# Shaping a nanobody against VSIG4

The nanobody covers a patch of V-set and immunoglobulin domain-containing protein 4 (VSIG4) made mostly of loops, with some neighbouring strand. Prolines lie among acidic and polar side chains there. Every structure and every conclusion about binding here comes from computational prediction, not measurement.

Target: GSTGSRPILEVPESVTGPWRGDVNLPCTYDPLQGYTQVLVRWLVQRGSDPVTIFLRDSSGDHIQQAQYQGRLHVSHRVPGDVSLQLSTLEMDDRSHYTCEVTWQTPDGNQVVRDRITELRVQK

Starting nanobody: QVQLVESGGGLVQAGGSLRLSCAASGFTVSKALLYWYRQAPGKEREWVAAIFRSGGHTEYADSVKGRFTISRDNAKNTVYLQMNSLKPEDTAVYYCYVIGSNLYWGQGTQVTVSA

This is the structural model for those sequences.
Amino acid sequence: GSTGSRPILEVPESVTGPWRGDVNLPCTYDPLQGYTQVLVRWLVQRGSDPVTIFLRDSSGDHIQQAQYQGRLHVSHRVPGDVSLQLSTLEMDDRSHYTCEVTWQTPDGNQVVRDRITELRVQK
Amino acid sequence: QVQLVESGGGLVQAGGSLRLSCAASGFTVSKALLYWYRQAPGKEREWVAAIFRSGGHTEYADSVKGRFTISRDNAKNTVYLQMNSLKPEDTAVYYCYVIGSNLYWGQGTQVTVSA
């Protein structure tokens, strides 16, 4: 069950933002001792396939899709907060967004969690 | 409707102490993830301290570690930032911040530390 599988990502089921305005997609976790965040991905559902739009790895932050360049930011240098901020909303931004985080455990293994939020855009 | 109201700021000499309060309404602080941020003149808003949902776990920015303590009082639905050994570089507007279904900020409280 979800309660026994820490770290646990917390996201809202849905968020609504104004057309041409800004919205936040919260994604947080309580840090677990010995677990080090090593990868963050945000993905958007495009038809049947999820598409990576943001990647944070050891080399830095990478916006992976041209349509999000200049409009997308993910919380940085804040423990347990990997929330996505999306500006200048377009109707095509309506979708399901996946927050995915990978941690390294003290014994050298990796743990991956993901959670999904529906983004609605209101004219 | 979520509302956060900071208080307790003021003018203090270097080496002094202040306790900031963040009174919350529209949610219960006992199970919430809350942060303190600050913004110094001409600088970006920066994270200072966090209190997490479980077990009262806390974390601090390196610049304040050992000097600042975040805590909460569930009976008063209030989060505190105890600031000790204050330095002029701690001068800033301090904001409490909560993440729920949306991101919520308080209005801020000014802390000024004179040399």

Numbering runs sequentially along each chain, without an antibody scheme. Each candidate alters the nanobody and is compared with the working design, the best so far.

## Candidate 1

Q: What does changing serine 101 to tyrosine in CDR3 do?

A: Predicted affinity falls sharply. Ser101 only grazes target Pro12, Val15 and Pro26, and with tyrosine the nanobody has no reliable placement. The ring may be too bulky here.

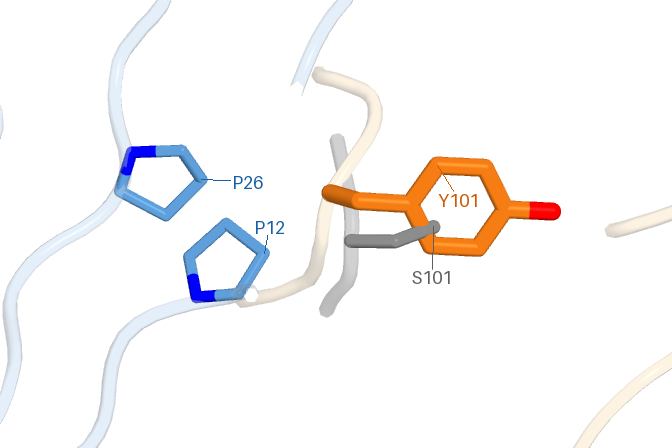
Serine 101 (gray) to tyrosine (orange), overlaid on the working design's pose, with target Pro12 and Pro26 (blue). Dashes in these pictures mark polar contacts in a single prediction; a bond that most other predictions lack is treated as absent in the text.

## Candidate 2

Q: How does phenylalanine 52 to lysine in CDR2 fare?

A: It is predicted to bind much more weakly. Phe52 rests against target Asp30, Pro31 and Pro79; with lysine, the pose is uncertain. Aromatic rings pair well with prolines, which a flexible, charged chain probably cannot match.

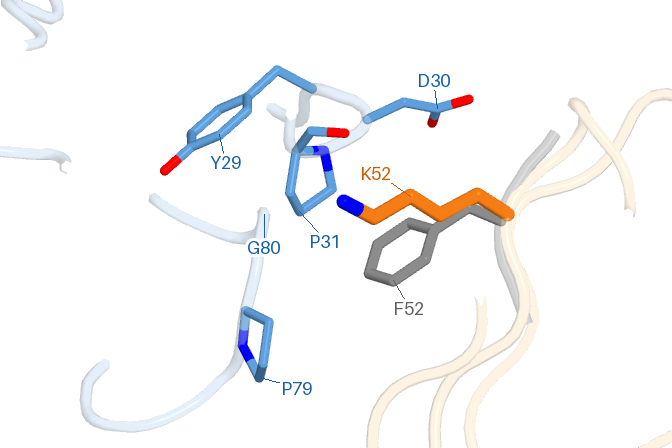
Phenylalanine 52 to lysine, overlaid on the working design's pose, near target Asp30, Pro31 and Pro79.

## Candidate 3

Q: What follows from serine 101 to glycine?

A: The modelled interface deteriorates. Gly101 brushes target Val15, Val23, Asn24 and Pro26, and the backbone of nanobody Gly100 gains a hydrogen bond to Asn24. However, nanobody Arg53 stops packing against target Asp30. Consecutive glycines may loosen the loop.

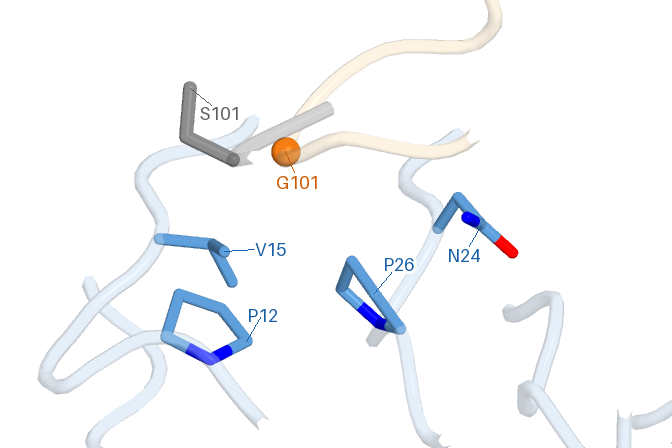
Serine 101 to glycine, with target Pro12, Val15, Asn24 and Pro26.

## Candidate 4

Q: What about asparagine 102 to aspartate in CDR3?

A: Predicted affinity rises greatly, and this becomes the working design. Asn102 merely skims target Asn24 and Pro26, whereas Asp102 hydrogen-bonds to Asn24. A carboxylate is a strong acceptor for an amide's hydrogens, which plausibly explains the gain.

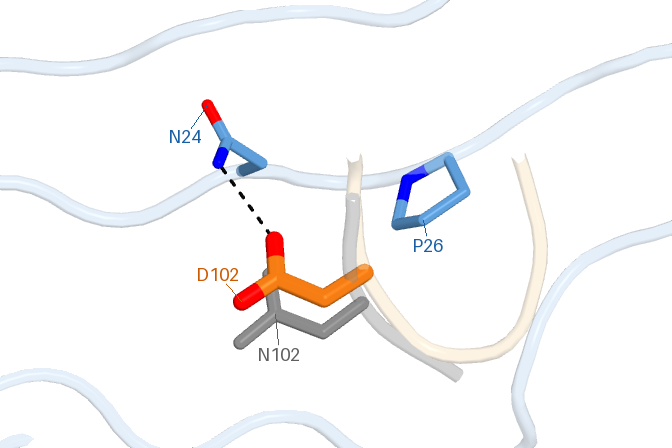
Asparagine 102 to aspartate, with target Asn24 and Pro26.

## Candidate 5

Q: How do serine 101 to phenylalanine and leucine 103 to tyrosine fare together?

A: The modelled interface deteriorates badly. Leu103 lies against target Asn24, Pro26 and Gln85, beside the lightly touching Ser101. The candidate finds no dependable pose, and either ring could be crowding CDR3.

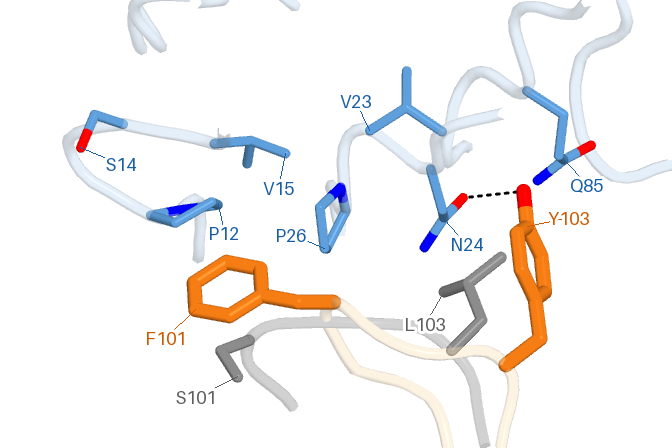
Serine 101 to phenylalanine and leucine 103 to tyrosine, with target Pro12, Val15, Asn24, Pro26 and Gln85.

## Candidate 6

Q: What comes of leucine 33 to alanine with phenylalanine 52 to leucine?

A: Much weaker binding is predicted. Leu33, in CDR1, meets target Thr28, while Phe52 covers Asp30, Pro31 and Pro79. Both substitutions remove nonpolar surface, which may be why the placement becomes unclear, though their effects cannot be separated.

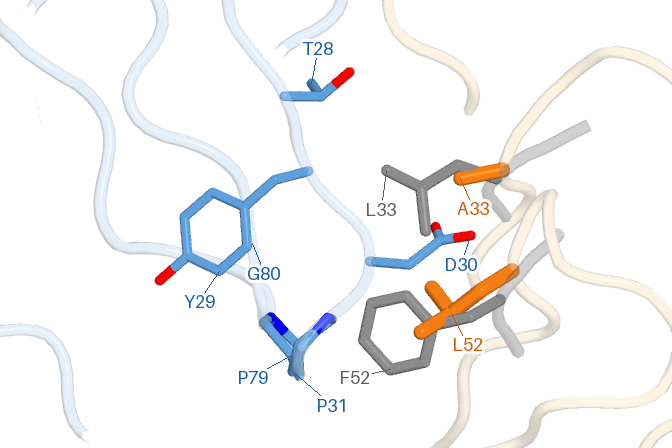
Leucine 33 to alanine and phenylalanine 52 to leucine, with target Thr28, Asp30, Pro31 and Pro79.

## Candidate 7

Q: And leucine 33 to threonine with isoleucine 99 to glycine?

A: Predicted affinity drops steeply, and no pose is trustworthy. Ile99, in CDR3, sits against target Pro26, Thr28 and Asp81, sharing Thr28 with Leu33. Shrinking both probably leaves a hollow over that threonine.

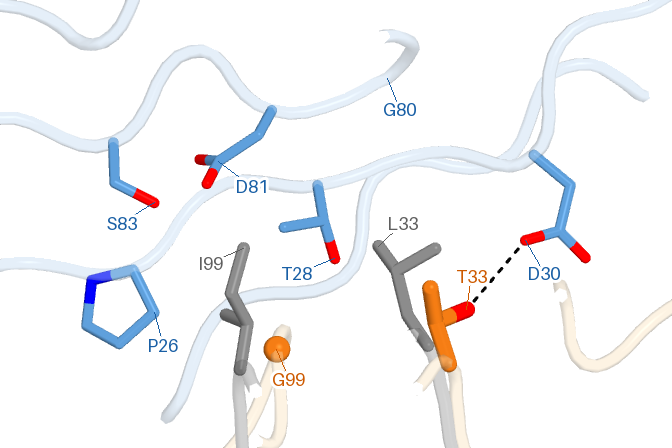
Leucine 33 to threonine and isoleucine 99 to glycine, with target Pro26, Thr28 and Asp81.

## Candidate 8

Q: What is the effect of leucine 33 to phenylalanine with glycine 100 to aspartate?

A: The pair is predicted to bind far more weakly, with its placement unresolved. A rigid ring may not fit where Leu33 meets target Thr28. Alternatively, Gly100, which just reaches target Pro26, may allow a backbone bend that aspartate resists.

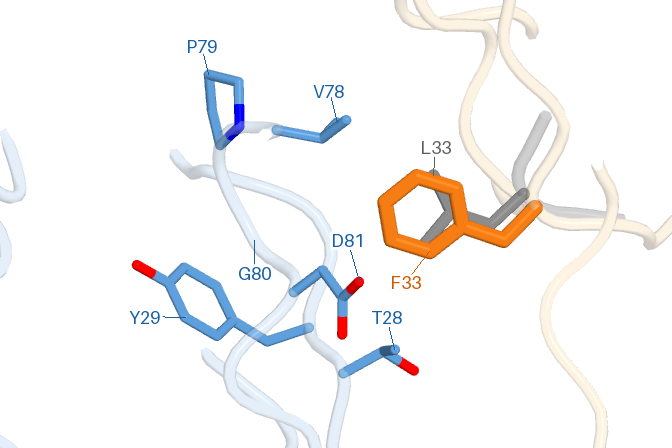
Leucine 33 to phenylalanine, with target Thr28, Pro79, Gly80 and Asp81.

## Candidate 9

Q: What does serine 101 to leucine do?

A: The modelled interface deteriorates severely. Serine's light touch on target Pro12, Val15 and Pro26 gives way to an uncertain pose. Those neighbours are nonpolar, yet, as with tyrosine, extra bulk seems to disturb the loop.

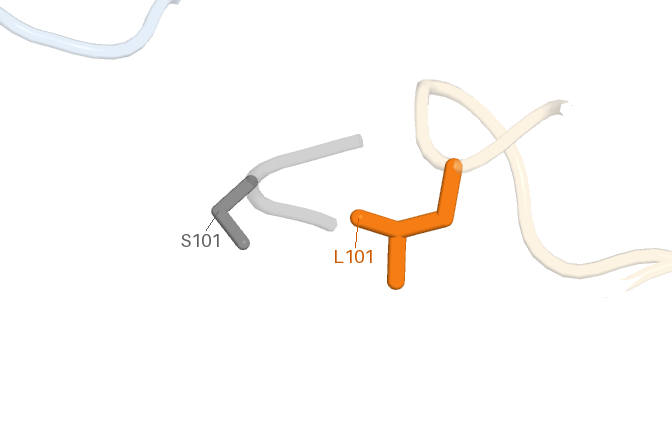
Serine 101 to leucine, overlaid on the working design's pose, with no target residue close enough to draw.

## Candidate 10

Q: How does tyrosine 97 to arginine in CDR3 fare?

A: Predicted affinity falls a long way. Tyr97 hydrogen-bonds to target Asp81. Arginine could in principle form a salt bridge there, but it makes no lasting target contact, and nanobody Leu103 loses its hold on target Pro26. Geometry apparently matters more than opposite charge.

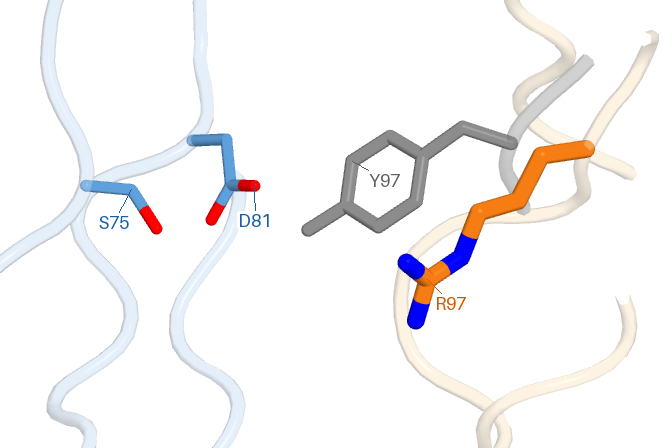
Tyrosine 97 to arginine, with target Ser75 and Asp81.

## Candidate 11

Q: What follows from phenylalanine 52 to serine with isoleucine 99 to leucine?

A: Binding is predicted to be much weaker, and the docking is unreliable. Serine removes the ring from target Pro31 and Pro79, while leucine moves the branch that meets Pro26, Thr28 and Asp81. The ring is the likelier loss, but neither substitution is isolated.

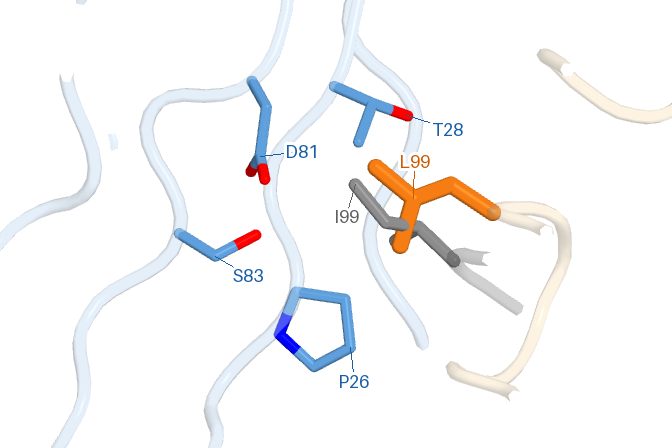
Isoleucine 99 to leucine, with target Pro26, Thr28, Asp81 and Ser83.

## Candidate 12

Q: What about leucine 33 to methionine?

A: It is predicted to bind more tightly, so Met33 joins Asp102 in the working design. Methionine keeps leucine's contact with target Thr28 and also reaches Gly80. Its longer, unbranched chain probably adapts better to the space.

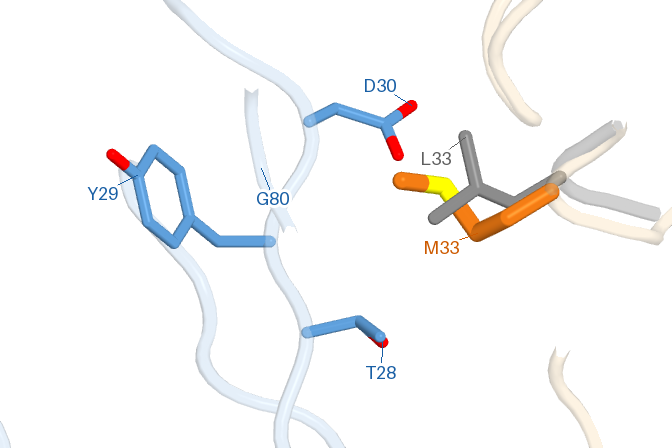
Leucine 33 to methionine, with target Thr28 and Gly80.

## Candidate 13

Q: What does tyrosine 35 to asparagine in CDR1 do?

A: Predicted affinity falls heavily, and no clear pose emerges. Tyr35 leans on target Val78 and hydrogen-bonds to the backbone of Pro79. Asparagine can also donate a hydrogen bond, but is probably too short to do either job.

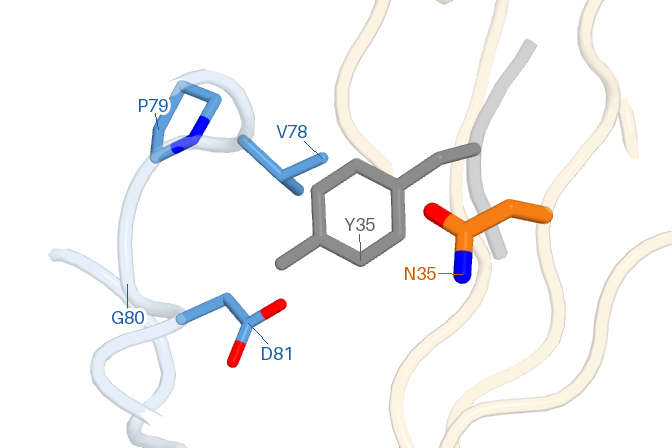
Tyrosine 35 to asparagine, with target Val78, Pro79, Gly80 and Asp81.

## Candidate 14

Q: How do tyrosine 35 to histidine and serine 101 to threonine fare?

A: The modelled interface deteriorates greatly, leaving the placement in doubt. Histidine lacks tyrosine's reach toward target Val78 and Pro79, and threonine adds a branch near Pro12, Val15 and Pro26. Either could be responsible.

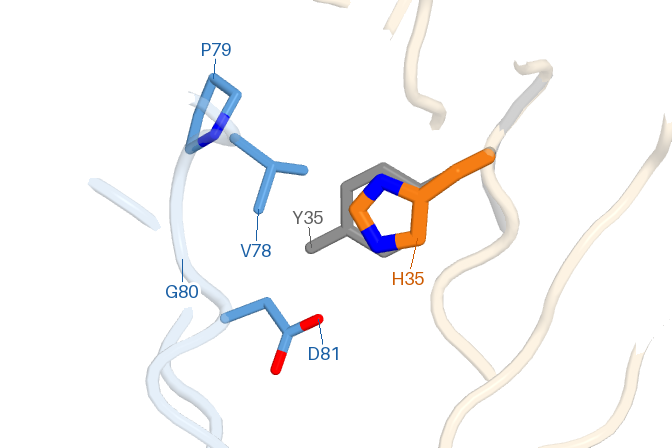
Tyrosine 35 to histidine, overlaid on the working design's pose, near target Val78 and Pro79.

## Candidate 15

Q: What comes of tyrosine 97 to phenylalanine?

A: Far weaker binding is predicted, without a credible pose. Only the hydroxyl that bonds to target Asp81 is removed. Together with the arginine result, this suggests the site needs a donor held precisely in place.

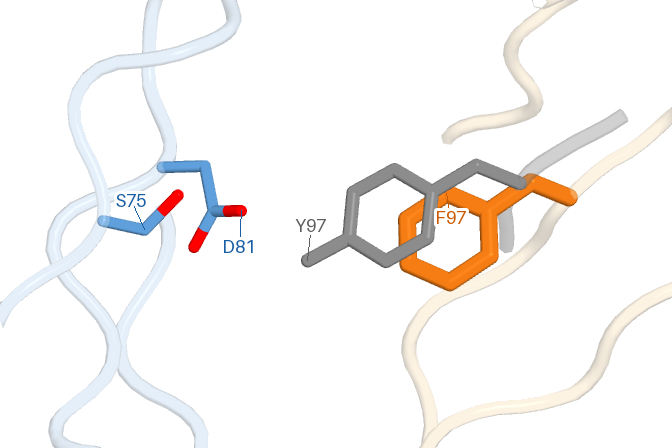
Tyrosine 97 to phenylalanine, with target Ser75 and Asp81.

## Candidate 16

Q: And phenylalanine 52 to tryptophan with glycine 100 to arginine?

A: Predicted affinity declines sharply, and the pose is undetermined. Tryptophan may overfill the space Phe52 occupies by target Pro31 and Pro79, or arginine may strain the loop where Gly100 brushes Pro26. The contacts cannot tell us which.

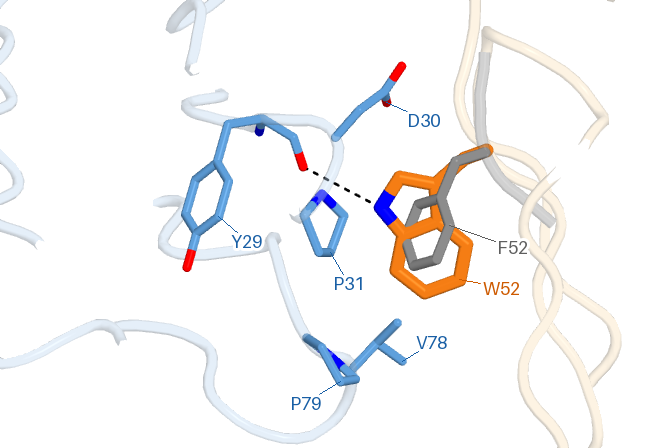
Phenylalanine 52 to tryptophan, with target Asp30, Pro31 and Pro79.

## Candidate 17

Q: What is the effect of glutamate 59 to methionine with serine 101 to aspartate?

A: The modelled interface improves, and both substitutions are kept. Glu59, in CDR2, meets target Pro79; Met59 also reaches Pro31, and a nonpolar chain should suit these rings. Asp101 grazes target Pro12, Val15 and Pro26 just as serine does. The new contact points toward methionine, but neither substitution is tested alone.

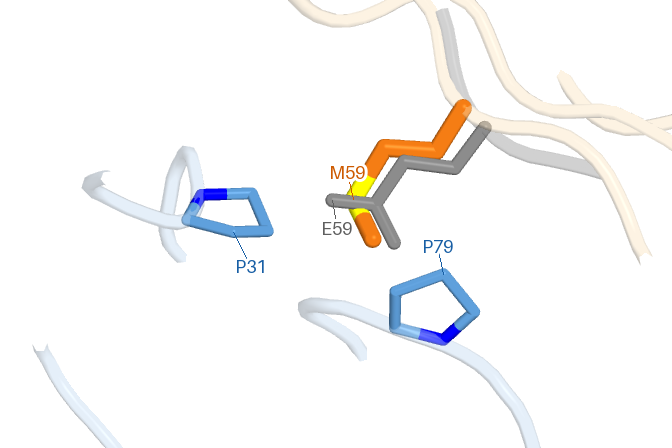
Glutamate 59 to methionine, with target Pro31 and Pro79.

## What this target wants

Candidate 17 is the best overall, carrying Met33, Met59, Asp101 and Asp102. It is predicted to bind much more tightly than the starting nanobody, with a confidently modelled interface.

Final nanobody: QVQLVESGGGLVQAGGSLRLSCAASGFTVSKAMLYWYRQAPGKEREWVAAIFRSGGHTMYADSVKGRFTISRDNAKNTVYLQMNSLKPEDTAVYYCYVIGDDLYWGQGTQVTVSA

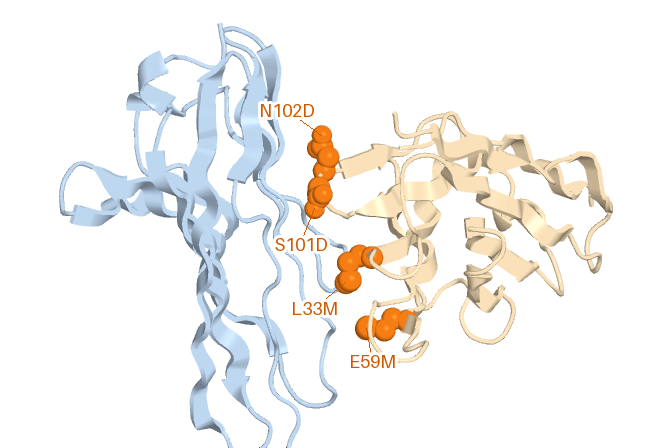
The final complex, with the target pale blue, the nanobody pale orange and the substituted side chains as orange spheres.

The predictions favor aromatic and nonpolar cover for the target's Pro31, Val78 and Pro79, supplied by nanobody Tyr35, Phe52 and Met59. Nanobody Tyr37, Trp47 and His57 also contribute, though they are never varied. Over target Thr28, the favored design places a flexible Met33 beside Ile99, while Leu103 covers target Asn24, Pro26, Ser83 and Gln85.

The predictions also favor well-placed hydrogen bonds: nanobody Asp102 to target Asn24, Tyr97 to target Asp81, and Tyr35 to the backbone of target Pro79. Nanobody Arg53 and Ser54, both untested, add bonds to target Thr28 and Asp30 respectively.

Nanobody position 101 appears to suit serine or aspartate, and not glycine or a large hydrophobic side chain. The predictions argue against replacing Tyr35, Phe52 or Tyr97. Substitutions at Ile99, Gly100 and Leu103 fare poorly too, but appear only in pairs, so that warning is less certain.